The target is a type II toxin-antitoxin system death-on-curing family toxin from Opitutae, possibly a single domain of it.

Target sequence: MEPTWLLRETVLTLHEQSLALFGGLAGIRDEVMLDSALKRPEDLWYYSKPTLPELSASYAFGLAKNHPFFDGNKRIAFLAAVTFLEVNGRRFKGSEVEAILNTLALAAGELDEKGFAAWLEVSSTAPTS

Starting nanobody, numbered sequentially along its chain: DVQLVESGGGLVQPGGSLRLSCAASGDIYIIYFMGWYRQAPGKQRELVATILSLGYPLYADSVKGRFTISRDNAKNTVYLQMNSLRPEDTAVYYCNAFVLGSSGTEEDYWGQGTLVTVSS

The two are predicted to dock like this:
């Protein structure tokens, strides 16, 4: 079944809340890179049979690598991933420390997208039927 | 349309506790996140805490360890447990929610505010 996708406005609002909590310069640095990052999970779903953690990791990877905002790109990468999981019924239960370490590793290229997806899978619970 | 109703504000001594509630009702398909902002007299409104649709919480550094946000999805209600209150926590507290309605429209909604006063 097709998941509920994050809309551009959803991600922008979440990014603004992230800056309000943790600081940083507001604004979109590159709108094309933002739109590309947000389309990436939809493309993945169209051409394969990904899991929710894999789609969630696609959001995180695209945002972290495309760097569409002036600040807060790593944090929005994580928050978008978790928001996508939770709006699709998969509860995230990872710790703040784990979230920081895995997101930094993803952004640095030390953890690949599949590894991030695996972490999201073990750090979340499947939807109740 | 969506309505947010806050409650639980009041006068409390420093070191005391209060529990705020915010109930959401109306045309709600998904609540992406709900949370609490506060505004002290003469200051800008600031985000205090937010909680994602299934309960992942985020906090401002100034309240970490003292405030706990939680939600009851059956009631579309979010709670803010405020412990170890300080005079600088005095503010009007506003509930906020970012909601997807049944028609696919996404909108921010705000409550009317509830006053919290921390004073001896």

All structures here are computed, and every effect on binding is a prediction that no experiment has tested.

The first trial changes the binder's CDR2 loop, S to G at position 53 and L to S at position 54. The pair is expected to reduce affinity sharply, and the model finds no reliable binding mode. In the starting design, S53 hydrogen-bonds to the backbone of the target's E86 and V87, while L54 rests against target E86, G89, R90 and R91. Glycine has no hydroxyl and serine offers little nonpolar surface, so either mutation could loosen the loop's hold.

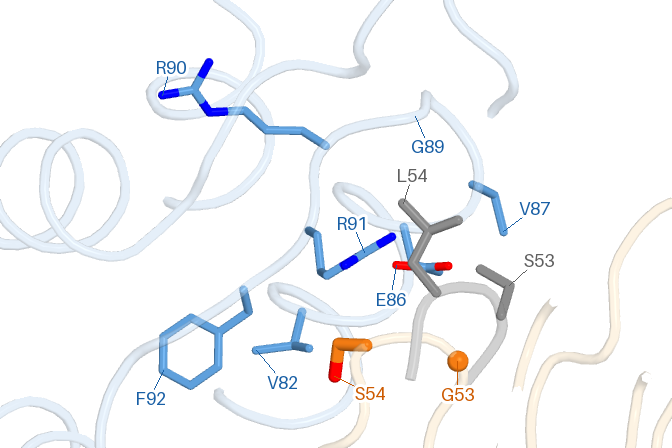
Mutations S53G and L54S are shown near target E86, V87 and R91, with old side chains gray, new ones orange and target residues blue. The close-ups each come from a single predicted structure, whose polar contacts are dashed; the text goes by what most predictions agree on, which may be fewer bonds.

The second trial, again from the starting design, combines L to V at position 58 in CDR2 with E to N at position 106 in CDR3. By the model, this variant is far less likely to bind and has no dependable placement. Binder L58 lies against the target's L21 and L79, which a shorter valine may not reach. Binder E106 touches target L7 and hydrogen-bonds to T10. Asparagine removes a possible repulsion from the target's nearby E9, but also shortens the side chain. The two effects cannot be separated.

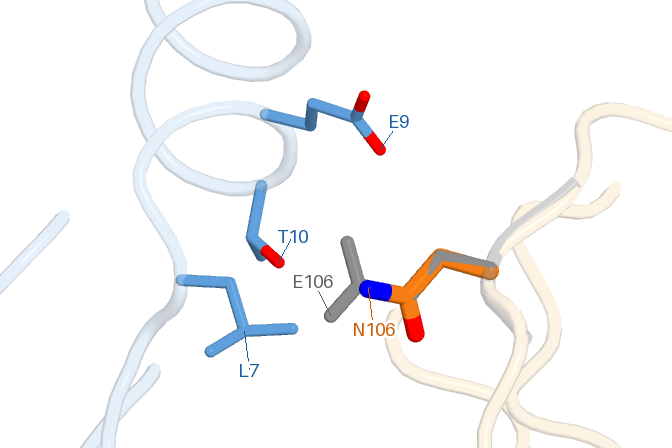
E106N is overlaid on the earlier design's pose beside target L7, E9 and T10.

The third trial alters CDR1, with Y to R at position 32 and F to D at position 33. The result is computed to be strongly unfavorable, leaving no trustworthy complex. Binder Y32 leans on the target's T10 and V87, and F33 covers target T13, L14 and Q17. These partners are all uncharged, so burying a charge at either position is plausibly costly.

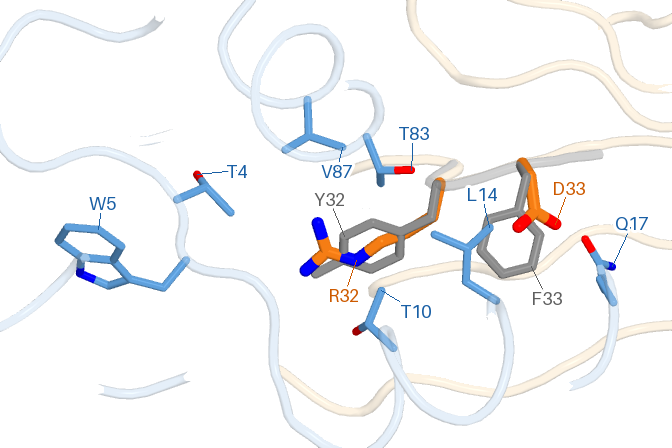
Y32R and F33D are overlaid on the earlier design's pose near target T10, L14, Q17 and V87.

Next come L to F at position 54 and Y to K at position 56, both in CDR2. Together they are expected to reduce affinity greatly, and the model cannot place the binder with confidence. Binder Y56 normally sits on a hydrophobic patch formed by the target's F78, V82 and F92, a poor setting for lysine's charge. The phenylalanine might also fit less well than leucine beside target E86, though this trial cannot tell.

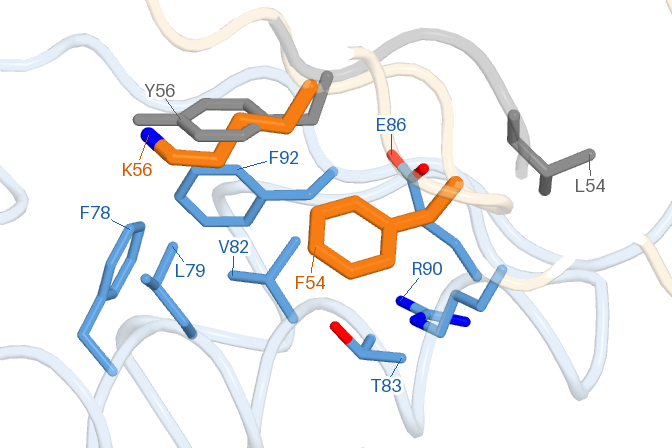
L54F and Y56K are overlaid on the earlier design's pose near target F78, V82, E86 and F92.

The fifth trial makes a single CDR2 mutation, L to W at position 52. It leaves the binder much less likely to bind, by the model, with no credible docking arrangement. Binder L52 meets the target's V82, on a helix. Tryptophan is also hydrophobic but much larger, which suggests that space here is limited.

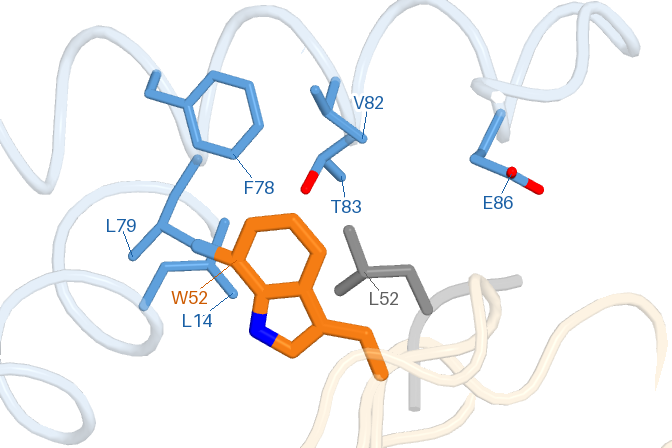
L52W is shown with target L14, F78, L79, V82 and T83.

Changing T to L at position 50, at the start of CDR2, is expected to enhance affinity. The threonine hydrogen-bonds to the target's Q17, whereas the leucine makes nonpolar contact with it. Meanwhile, binder N96 forms a hydrogen bond to Q17, and binder E106 gains one to the backbone of target T10. Leucine may help by covering the glutamine while another residue satisfies its polar end. This variant becomes the current lead.

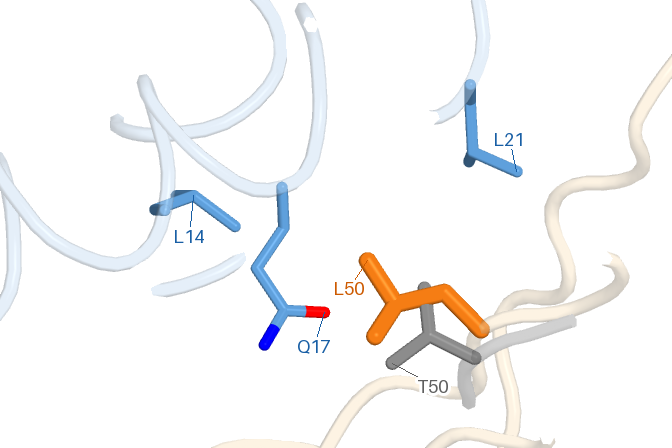
T50L is shown beside target L14, Q17 and L21.

The seventh trial pairs L to S at position 54 with E to I at position 106. This is computed to be highly unfavorable relative to the current lead, and no convincing complex emerges. Serine lacks the bulk that binder L54 lays against the target's E86 and the loop from G89 to R91. Isoleucine cannot reproduce the hydrogen bonds from binder E106 to target T10. Both positions have now fared poorly more than once, but always alongside another mutation.

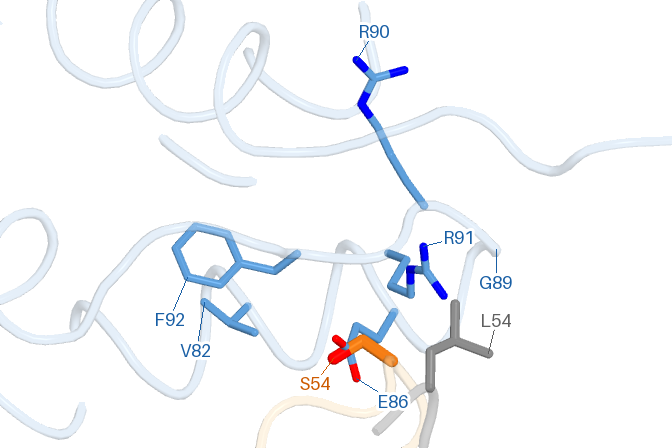
L54S is overlaid on the earlier design's pose near target E86, G89, R90 and R91.

With S to N at position 53 in CDR2 and L to R at position 100 in CDR3, the binder is more likely to bind, by the model. The serine's hydrogen bonds to the target backbone give way to an asparagine that nestles against target E86 and V87 and bonds to E86 through its own backbone. Binder L100 has no lasting contact, but the long, polar arginine reaches the backbone of target W5 and hydrogen-bonds to it. Binder E106 loses its bond to the T10 backbone. Either mutation could supply the gain, and both enter the current lead.

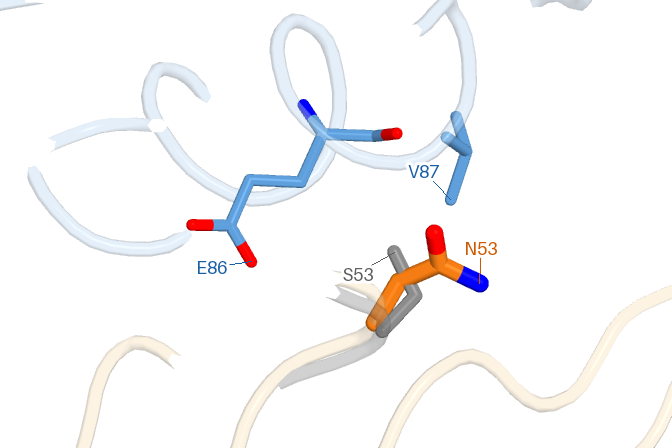
S53N is shown next to target E86 and V87.

The ninth trial, Y to S at position 56, is expected to reduce affinity by a wide margin. The serine hydrogen-bonds to the target's E86 and the backbone of F92, and the backbone of binder G55 gains a bond to target R91. What disappears is the aromatic ring's contact with target F78, V82 and F92. Covering this hydrophobic patch appears to be worth much more than the added hydrogen bonds.

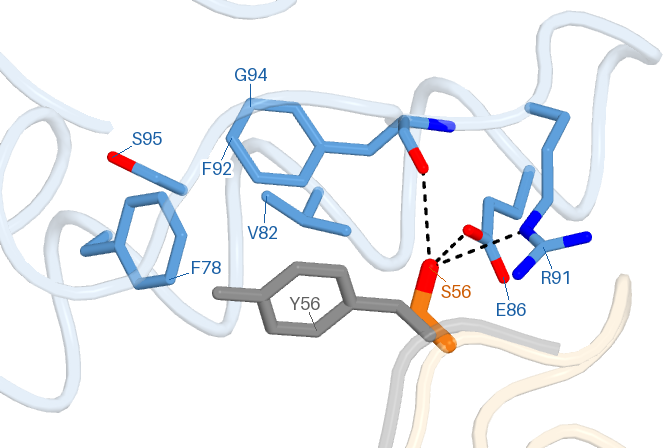
Y56S is shown among target F78, V82, E86, R91 and F92.

The tenth trial joins Y to K at position 56 with N to T at position 96 in CDR3. The model rates this binder far less likely to bind and settles on no firm orientation for it. In the current lead, binder N96 only grazes the target's Q17, while Y56 covers target F78, V82 and F92. Given the serine result, losing the ring is the likelier cause, although the threonine may contribute.

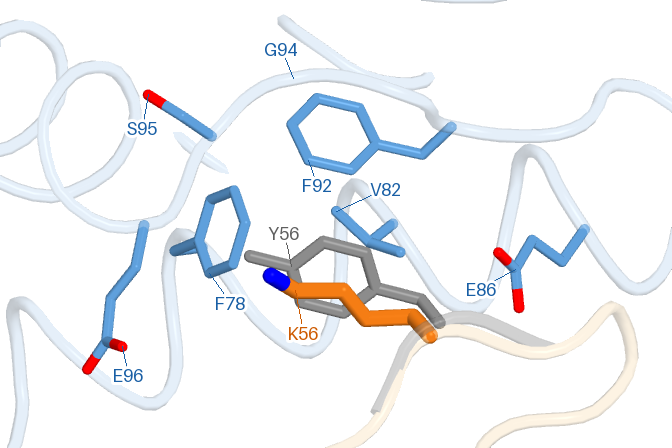
Y56K is shown near target F78, V82, E86 and F92.

R to W at position 100 is computed to be strongly unfavorable. The tryptophan finds a contact with the target's T4 but gives up the arginine's hydrogen bond to the backbone of target W5. This edge of the site seems to suit a flexible hydrogen-bond donor better than a rigid ring. That fits a role for arginine in the eighth trial's gain, without proving it.

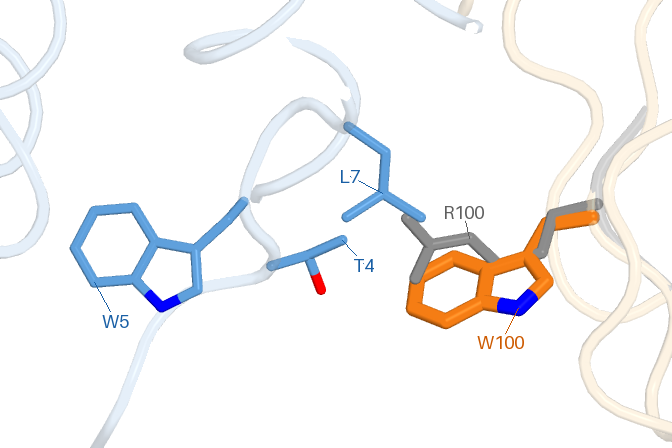
R100W is shown beside target T4, W5 and L7.

Two CDR2 mutations follow, L to R at position 50 and Y to R at position 59. A large reduction in affinity is expected. Binder R50 still lies against the target's Q17, while R59 loses the tyrosine's faint contact with target L21 and F22. Elsewhere, the binder's framework residue L47 comes away from target Q17 and A20, and binder L54 from target R90. A bulky charge at position 50 may push the surfaces apart, but its effect is not isolated.

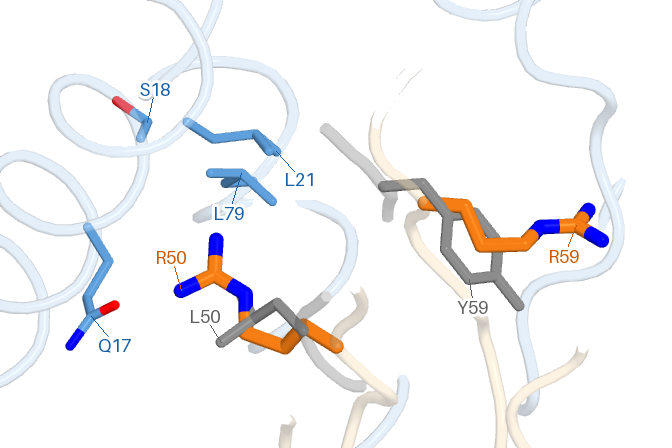
L50R and Y59R are shown with target Q17, S18, L21 and L79.

After the mutation F to L at position 33, the binder is much less likely to bind, by the model. The phenylalanine spans the target's T13, L14 and Q17, whereas the leucine reaches only L14. Hydrophobicity alone seems insufficient here, and the broad ring is probably needed to bridge successive turns of the helix.

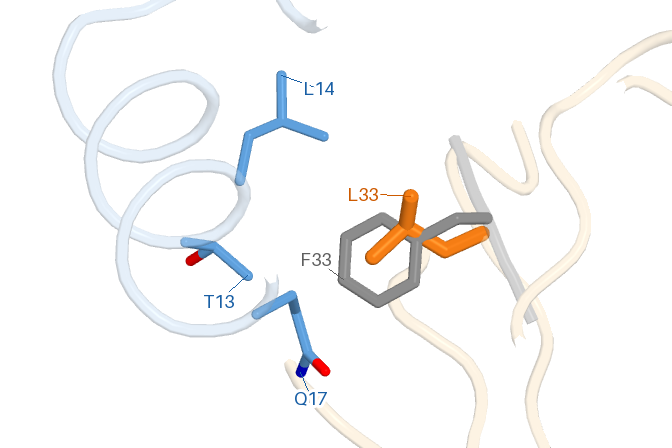
F33L is shown against target T13, L14 and Q17.

The fourteenth trial, Y to E at position 32, is expected to reduce affinity markedly. The glutamate keeps contact with the target's T10 but not V87. Binder E106 regains its hydrogen bond to the T10 backbone, while binder N53 loses its backbone bond to target E86. A negative charge among these uncharged target residues may be costly and may unsettle the neighboring CDR2 loop.

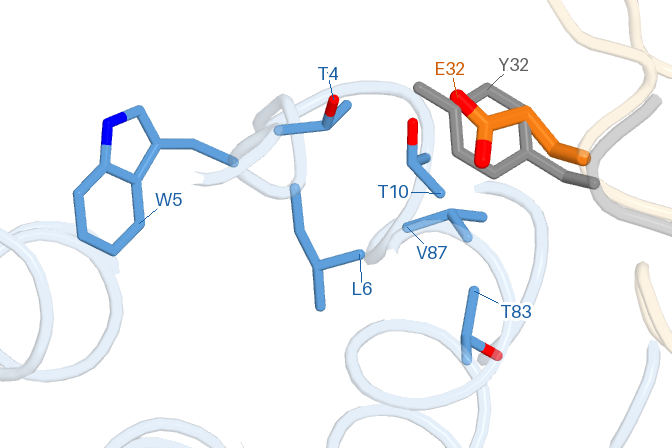
Y32E is shown near target W5, L6, T10 and V87.

At the same site, Y to L at position 32 is computed to be favorable. Like glutamate, leucine touches the target's T10, lets go of V87 and comes with the restored bond from binder E106 to the T10 backbone. Those shared changes therefore cannot by themselves explain the opposite outcomes. Leucine, however, is uncharged and preserves the bond from binder N53 to target E86. A compact nonpolar side chain may simply fit best, though the contacts do not settle why it beats tyrosine. The mutation joins the current lead.

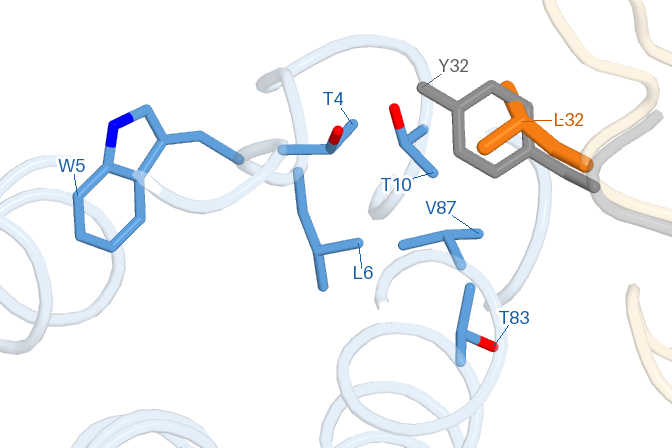
Y32L is shown near target W5, L6, T10 and V87.

The sixteenth trial, G to D at position 104 in CDR3, is expected to leave affinity essentially unchanged. Both residues merely brush the target's L7, so the added charge probably faces solvent. The current lead keeps its glycine.

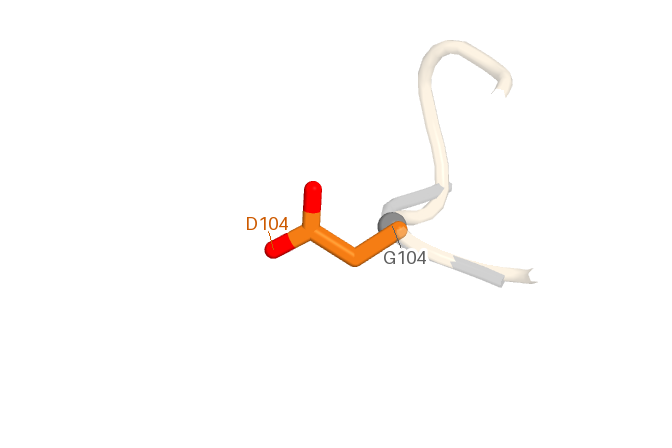
G104D is shown with no target residue close enough to be drawn.

The best design overall carries Y to L at position 32, T to L at position 50, S to N at position 53 and L to R at position 100. Its interface is modeled with confidence, and it is predicted to be far more likely to bind than the starting nanobody.

Final sequence: DVQLVESGGGLVQPGGSLRLSCAASGDIYIILFMGWYRQAPGKQRELVALILNLGYPLYADSVKGRFTISRDNAKNTVYLQMNSLRPEDTAVYYCNAFVRGSSGTEEDYWGQGTLVTVSS

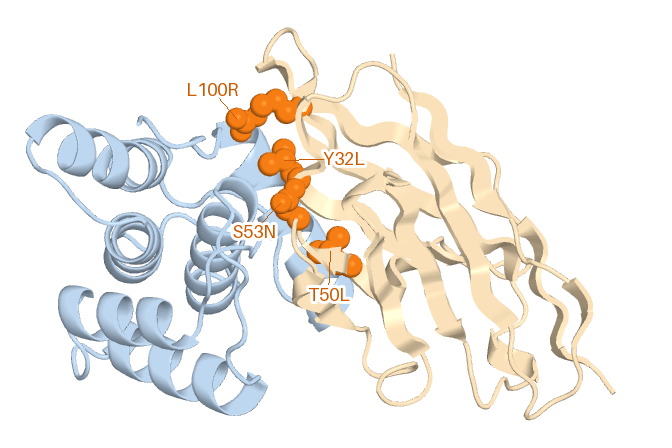
The whole final complex is shown with the target pale blue, the binder pale orange and side chains that differ from the start as orange spheres.

Against this target, the predictions favor a binder that covers the helical surface with well-sized hydrophobic side chains. The clearest cases are aromatic rings at binder position 33, across target T13, L14 and Q17, and position 56, over target F78, V82 and F92. Leucine is favored at binder positions 32, 50 and 52, facing target T10, Q17 and V82 respectively. Binder L54 and L58 also look worth keeping, although they were changed only in pairs.

Polar contacts complete the modeled interface. The backbone of binder residues 53 to 55 holds target E86, binder R100 reaches the W5 backbone, and binder E106 bonds to T10 despite the nearby E9. Binder Y37 and N96 hydrogen-bond to target Q17, and binder K64 forms a salt bridge with target E96, though none of these three was tested alone.

The predictions argue against tryptophan at binder positions 52 and 100, against shrinking the rings at 33 and 56, and against glutamate at 32. Charges at 33, 50 and 56 also look risky, on the weaker evidence of paired mutations. New hydrogen bonds are not expected to compensate for uncovering the target's hydrophobic patch around F78 and F92.